User: The target is 6-phosphogluconolactonase from Verrucomicrobiota: MKEVRYRAQVFKNPAYLGSSAARQWFEAVKVLKDNQPFNVALSGGRIAAPFLQEASALFGKSPDLLKRLNIFWADERCVGPEHPDSNHAMFQENFANPVSFPDSRVFRFRGEDDPDKAAKSMASTLKVKLPLNSRGVPIFDLIFLGMGEDGHVASLFPENMAEDLMRSDRHVFQVVASKPPPQRLTLSYDVLEASKHVWALISGAGKETALRESIGHHGQTPFARVIQARVHTEILTDIAIHDSV

The starting design is a 63-residue minibinder: MIEEDDLEDPIDLVVFDKDEDTNLVRVIVLRPVKGEPYLLIYPVDVPEEDLDDFLENPKKYLN

The predicted pose of the binder on its target:
Amino acid sequence: MKEVRYRAQVFKNPAYLGSSAARQWFEAVKVLKDNQPFNVALSGGRIAAPFLQEASALFGKSPDLLKRLNIFWADERCVGPEHPDSNHAMFQENFANPVSFPDSRVFRFRGEDDPDKAAKSMASTLKVKLPLNSRGVPIFDLIFLGMGEDGHVASLFPENMAEDLMRSDRHVFQVVASKPPPQRLTLSYDVLEASKHVWALISGAGKETALRESIGHHGQTPFARVIQARVHTEILTDIAIHDSV
Amino acid sequence: MIEEDDLEDPIDLVVFDKDEDTNLVRVIVLRPVKGEPYLLIYPVDVPEEDLDDFLENPKKYLN
């Protein structure tokens, strides 16, 4: 049989999804050699808060592992870092504040700045902070993705896929989304492809159709594109795709 | 991470789609993981001529 491009872990509820994702992240950091940093990109979404709370509790008990984390994002809303719609604000509240995580290891998108300048600034930061592959693409240890009801990941939307693929060598760019807040900053497809690991945390009603399309042979969603471009993608979800009962 | 010995027998098989170029049918296999609160789901691409036998006897084809 062919090697599979994904596996999915299906949990009964968002709480088990969140706690298991946090535990698996903690264990992935734990197996690194001494003093090696762990470069991770986070996403938002409803699952992000409970997942981050559990991760904060785990890493808070292990200062030697906590100090290895460098925090980035897969995408961000073009709002201030304390705005309720900010992915950075969610991280501060649910992870950083409980453990006094230092700002010096948080590499946020500057959502308050001009979007094109913010995108270029982050692209430069990635090239300085991360190892690069042979094509000059920054390599994360792990990218956490959510998925939208349309199958978008990060802020890579189905209607923009052709354009986003053509500009993927920018590594970071701005997008105008149809949902508020409309201005977004996103990692490119190339960066999602180049990551050592990609774990998609997919929770909530309304996402089943996009998930089922994304995991078939002929999926056309942005998430399908990521799965098809990578050797392996891990999915953690509370969506039962076997709902024939 | 997850080994065959960690898995229980499949509880469901979901026929998804076929790759017309290879005639492989994608079947999604659902298996409980021993001692864990979740199911493991993964695709198995099965030759169309074997699909009925796979659905009847999935363990025959799984490693």

Where do they meet?

Model: The binder's third strand pairs with the target strand running from Tyr6 to Val10. Its other two strands face the target's Arg212 to His218 stretch and the loop around His242. Every structure and every effect on binding described here is computed, not measured.

User: Each step builds on the best design so far. What happens with D12S, D17M, Y38T and D45L?

Model: Binder Asp12 grazes target His242, Asp17 and Asp45 hydrogen-bond to target His217, and binder Tyr38 rests on target Gln9 and Phe11. Together the mutations are predicted to diminish binding sharply, leaving no reliable pose. Losing two hydrogen-bonding groups and an aromatic ring may be responsible, but their effects can't be separated.

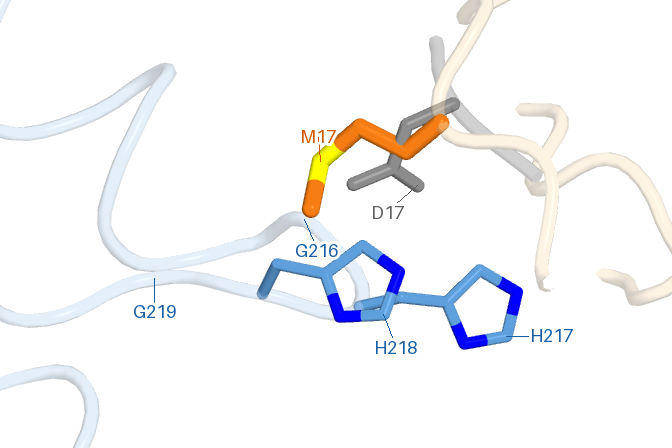
D17M is overlaid on the earlier pose, with the old side chain gray, the new one orange and target Gly216 to Gly219 blue. Each close-up shows one of several predicted models, with close polar atoms joined by dashes; a bond that most other predictions lack is treated as absent in the text.

User: What about K18T?

Model: Binder Lys18 hydrogen-bonds through its backbone to target His218. Predicted binding is essentially unchanged, so the starting design stays. Threonine only brushes target His217, and a new backbone bond from binder Ile2 to target Arg7 may offset the contacts that lapse.

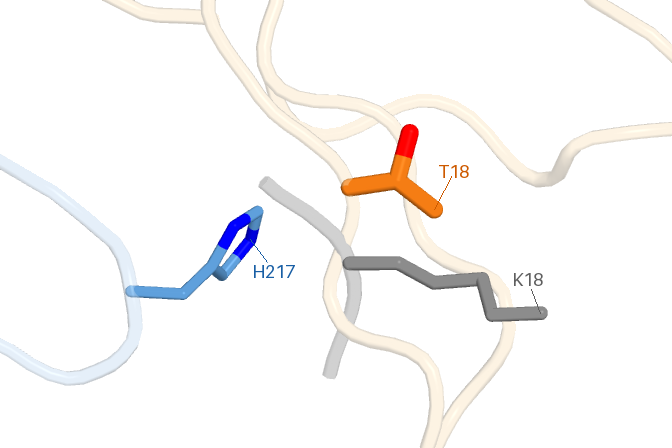
K18T is shown beside target His217.

User: And V14Y, F16Q, D17N and I28M?

Model: Binder Val14 meets target His242, while Phe16 lies against target Arg212, Ile215 and Gly216. Binder Asp17 bonds to the backbone of target His217, and Ile28 skims target Tyr6. This set is predicted to diminish binding and is dropped. No dependable pose emerges, though polar glutamine may be a poor partner for the target's nonpolar Ile215.

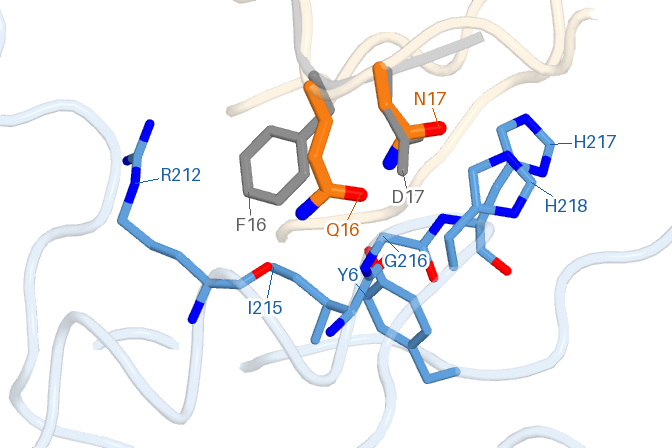
D17N and F16Q are laid onto the earlier pose near target Arg212, Ile215, Gly216 and His217.

User: What does Y38F do?

Model: It removes the hydroxyl from the binder ring lying on target Gln9 and Phe11. The mutation is predicted to boost binding, and it is carried forward. Phenylalanine keeps both partners, so the local contacts don't explain the gain. Elsewhere, binder Ile2 and Val46 gain contacts with target Arg7 and Met1 respectively, while some with target Gly216, His218 and His242 fade.

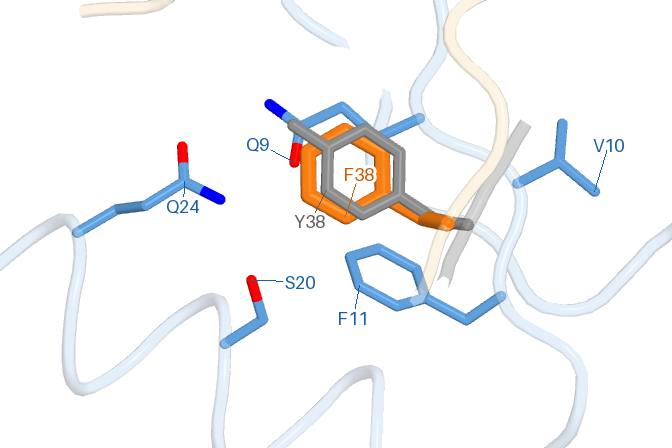
Y38F appears with target Gln9, Val10 and Phe11.

User: How about V14H, L30N, E36Y and F54P?

Model: Binder Leu30 leans on target His242, which Val14 now hardly reaches. Binder Glu36 forms a salt bridge with target Arg23, and Phe54 touches target Met1. The prediction is diminished binding, so none is kept. Binder His14 engages target His242 to Ser244, and Asn30 still meets target His242, but the other two positions lose their partners. The missing salt bridge and a proline in the binder's helix may outweigh the additions.

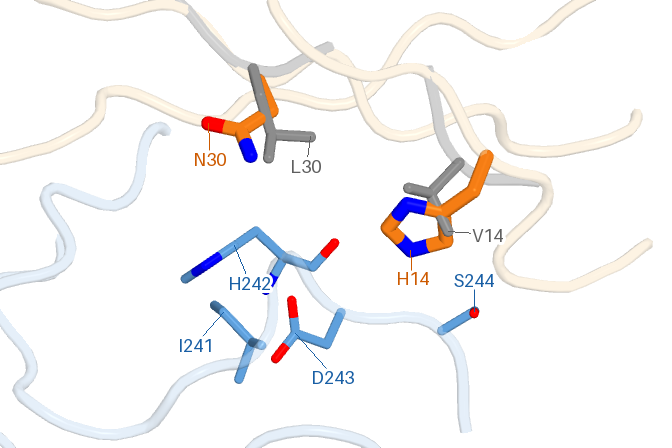
V14H and L30N are shown with target Ile241 to Ser244.

User: And L30Y alone?

Model: Binder Leu30 sits against target His242. Tyrosine there is predicted to diminish binding, so leucine stays. The new residue keeps that contact and adds hydrogen bonds to the histidine's side chain and backbone. The contacts don't account for the loss, and they show that extra hydrogen bonds need not improve a design.

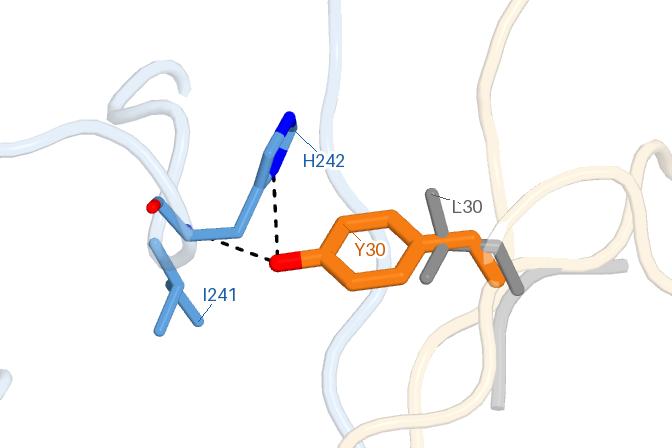
L30Y is drawn next to target Ile241 and His242.

User: What comes of D19L, I28Y, P43L and F54I?

Model: Binder Asp19 touches target His217, Ile28 grazes target Tyr6, Pro43 nestles against target Val4 and Tyr6, and Phe54 meets target Met1. Binding is predicted to diminish greatly, with no trustworthy pose. Two larger side chains could crowd target Tyr6, although the lost aspartate is also a candidate.

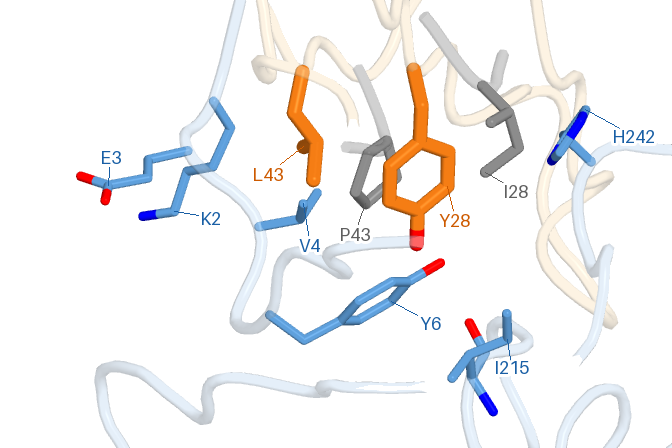
P43L and I28Y are overlaid on the earlier pose near target Val4, Tyr6 and Ile215.

User: What about L24P?

Model: Binder Leu24, in the second strand, has only a glancing contact with target His217. This mutation is predicted to diminish binding severely, and the binder's placement becomes uncertain. Proline lacks an amide hydrogen and restricts the backbone, so it probably distorts the strand.

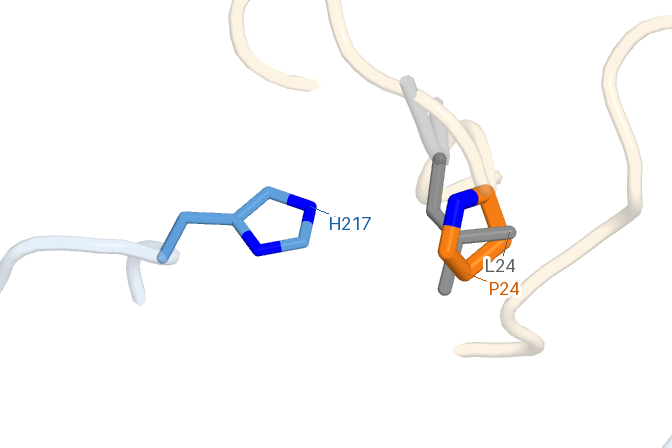
L24P is shown with target His217.

User: And D19K?

Model: Binder Asp19 lies against target His217. Reversing its charge is predicted to diminish binding steeply. There is no reliable pose to inspect, but a short acidic side chain plausibly suits the target's neighbouring His217 and His218 better than a long positive one.

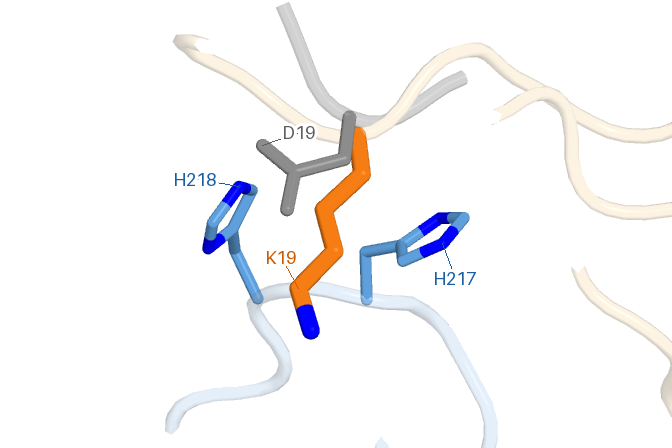
D19K is laid onto the earlier pose beside target His217 and His218.

User: What does V14E do?

Model: Binder Val14 just reaches target His242. Predicted binding holds steady, and valine is retained. Glutamate forms a salt bridge with target Arg212, rests on His242 and bonds to the backbone of target Asp243. Contacts with target Arg7 to Gln9 slip, however, perhaps cancelling the benefit.

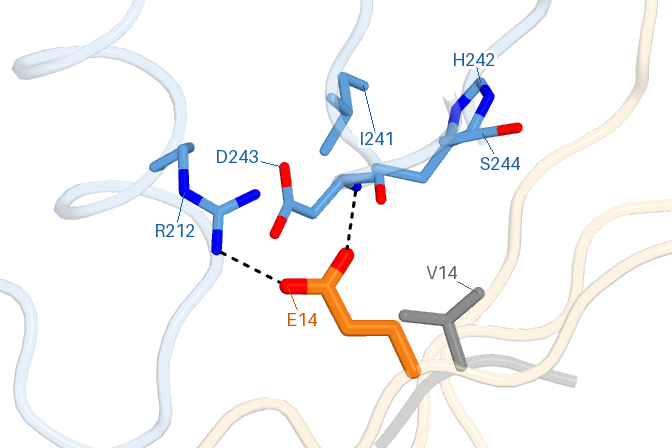
V14E appears among target Arg212, His242 and Asp243.

User: How do V25M, R26K, Y42E and V44M fare?

Model: Binder Arg26 bonds to the backbone of target Ile215 and lies on target His217, which binder Val25 brushes. Binder Tyr42 and Val44 touch target Arg7 and Met1 respectively. The step is predicted to diminish binding heavily and yields no convincing pose. Lysine may fail to reproduce arginine's flat, hydrogen-bonding tip, but any of the four could contribute.

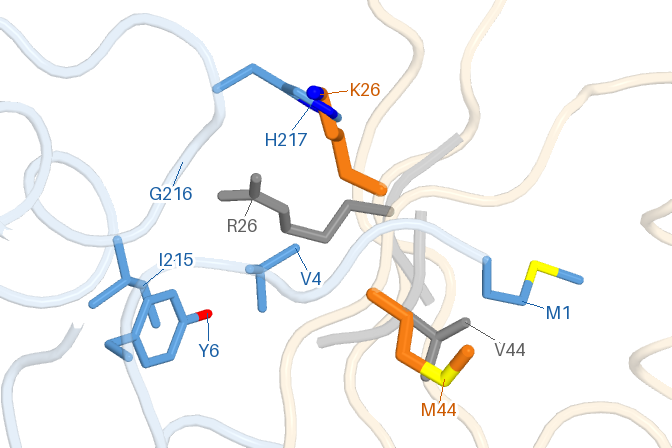
R26K and V44M are overlaid on the earlier pose with target Met1, Ile215 and His217.

User: And F38W?

Model: Binder Phe38 covers target Gln9 and Phe11. With tryptophan, predicted binding is greatly diminished and no pose is dependable. The double ring may be too bulky for a spot that accommodates phenylalanine or tyrosine.

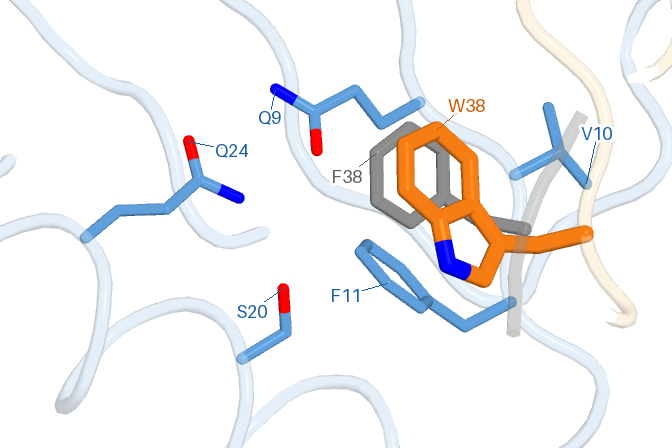
F38W is shown near target Gln9, Phe11, Ser20 and Gln24.

User: What about V14F, F16P, D17E and L30Y?

Model: Binder Leu30 and, faintly, Val14 touch target His242. Binder Phe16 spans target Arg212, Ile215 and Gly216, and Asp17 bonds to target His217. These mutations are predicted to diminish binding drastically, with no settled pose. Proline in the first strand is a reasonable suspect, though this step doesn't isolate it.

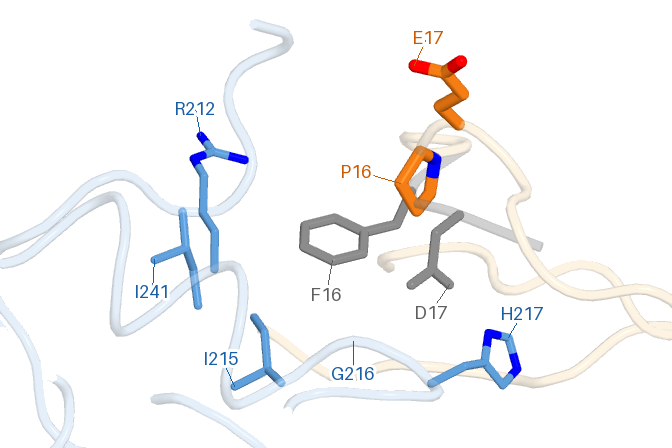
F16P and D17E are laid onto the earlier pose by target Arg212, Ile215, Gly216 and His217.

User: And F16L, L30Y, L39Y and I41G?

Model: Binder Phe16 sits on target Arg212, Ile215 and Gly216, and Leu30 on target His242. Binder Leu39 and Ile41 pair backbone to backbone with target Val10 and Ala8, and the isoleucine also contacts target Ala8, Val10 and Ile241. The combination is predicted to boost binding greatly, and it becomes the best design so far.

The pose shifts, but both backbone pairings survive. Binder Leu16 keeps target Arg212 and Ile215, binder Tyr30 and Tyr39 both settle on target Val10, and Tyr30 bonds to the backbone of target Ile241. Binder Val14 now presses on target Ile241 and His242. Glycine may free room for the tyrosines, which would explain why L30Y fares differently alone, but no single mutation can take the credit.

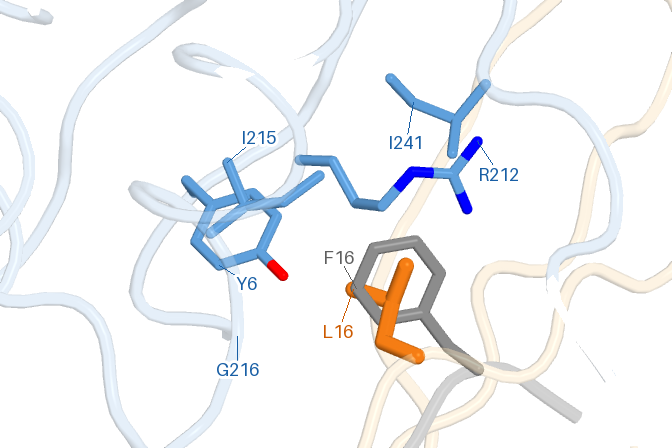
F16L is drawn with target Arg212, Ile215 and Gly216.

User: What happens with E4V, R26Q, Y30R and Y42E?

Model: Binder Tyr42 meets target Met1, which Glu4 only skims. Binder Arg26 and Tyr30 bond to the backbones of target Ile215 and Ile241, with Tyr30 also covering target Val10. Predicted binding diminishes sharply, and no credible pose remains. Placing a charge by the nonpolar valine or shortening binder residue 26 could each be costly.

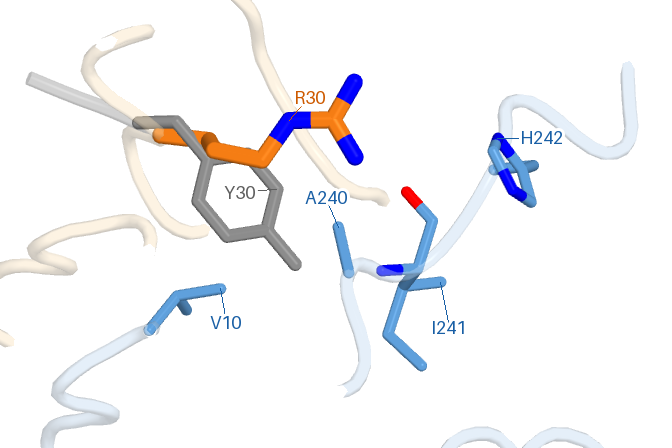
Y30R is overlaid on the earlier pose near target Val10, Ile241 and His242.

User: How about E4M, V14E, D17Q and D19A?

Model: Binder Glu4 grazes target Met1, and Val14 lies on target Ile241 and His242. Binder Asp17 bonds to the backbones of target His217 and His218, while Asp19 touches target His217. The set is predicted to diminish binding severely. Binder Glu14 bridges to target Arg212 and Ala19 meets target His218, but binder Met4 and Gln17 find no stable partner. Two further backbone bonds to the histidines vanish, suggesting that the aspartates help hold this target loop.

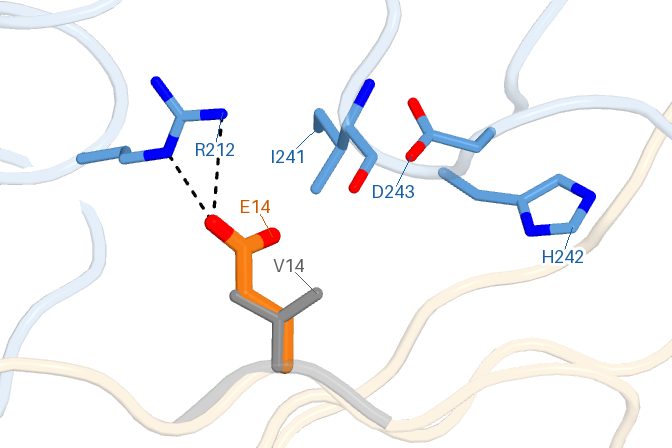
V14E is shown with target Arg212, Ile241 and His242.

User: And V14E by itself on this design?

Model: Binder Val14 again starts against target Ile241 and His242. No real change in binding is predicted, so valine stays. Glutamate keeps target Ile241 and forms the salt bridge with target Arg212, while binder Tyr30 loses its hydrogen bond, possibly an even trade. This points to the other three mutations as the source of the previous step's loss.

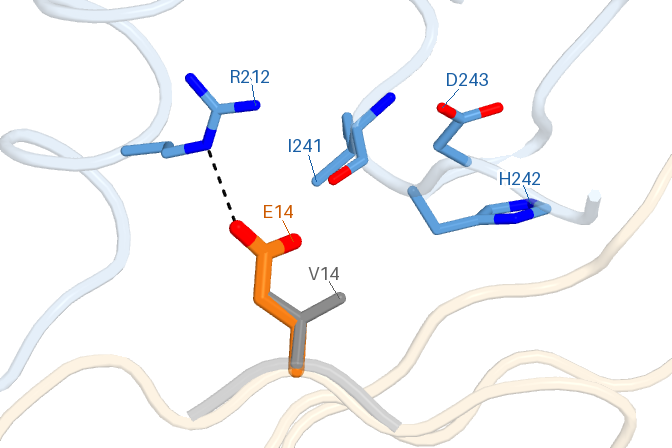
V14E appears beside target Arg212 and Ile241 to Asp243.

User: What does F38Y do?

Model: It restores the hydroxyl to the binder ring on target Gln9 and Phe11. Predicted binding stays level, and phenylalanine is kept. Tyrosine makes the same contacts, so phenylalanine's earlier advantage seems to depend on the surrounding design.

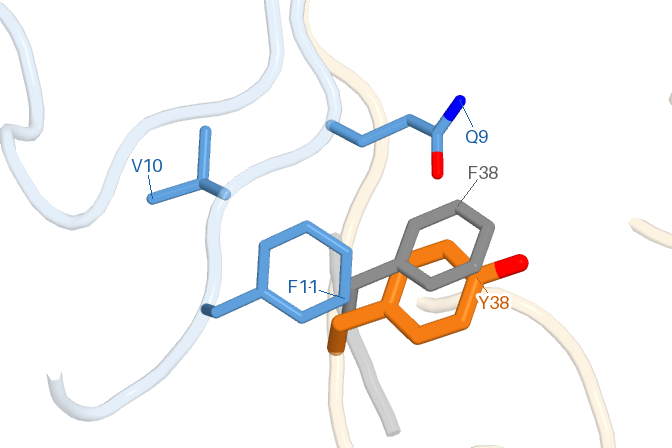
F38Y is drawn with target Gln9, Val10 and Phe11.

User: Which design is best overall?

Model: The one carrying F16L, L30Y, Y38F, L39Y and I41G, which has a confidently modelled interface and is predicted to bind far better than the start: MIEEDDLEDPIDLVVLDKDEDTNLVRVIVYRPVKGEPFYLGYPVDVPEEDLDDFLENPKKYLN

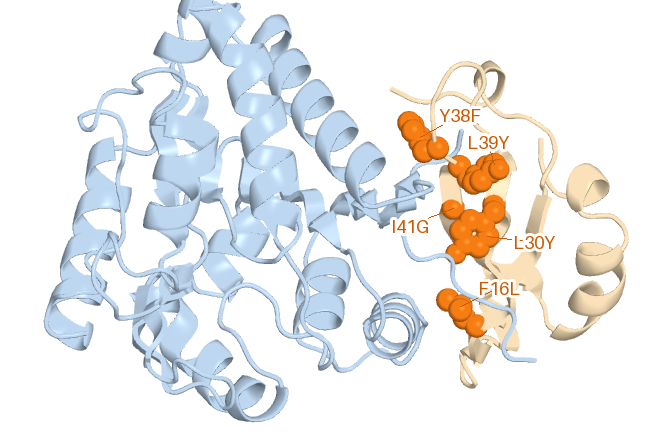
The final complex shows the target in pale blue and the binder in pale orange, with side chains that differ from the start as orange spheres.

User: So what does this target want from a binder?

Model: The predictions favor a strand paired with target Val10 and Ala8 through binder positions 39 and 41, flanked by a single aromatic ring at 38 for target Gln9 and Phe11. They favor binder Leu16, Tyr30, Tyr39 and Gly41 as a group, with the leucine on target Arg212 and Ile215 and the tyrosines on target Val10. Along target Ile215 to His218, they favor keeping binder Asp17, Asp19 and Arg26, though only Asp19 is tested alone. Binder position 14 accepts valine or glutamate.

They argue against proline in the binder's strands, lysine at 19, tryptophan at 38, and tyrosine at 30 without its companion mutations.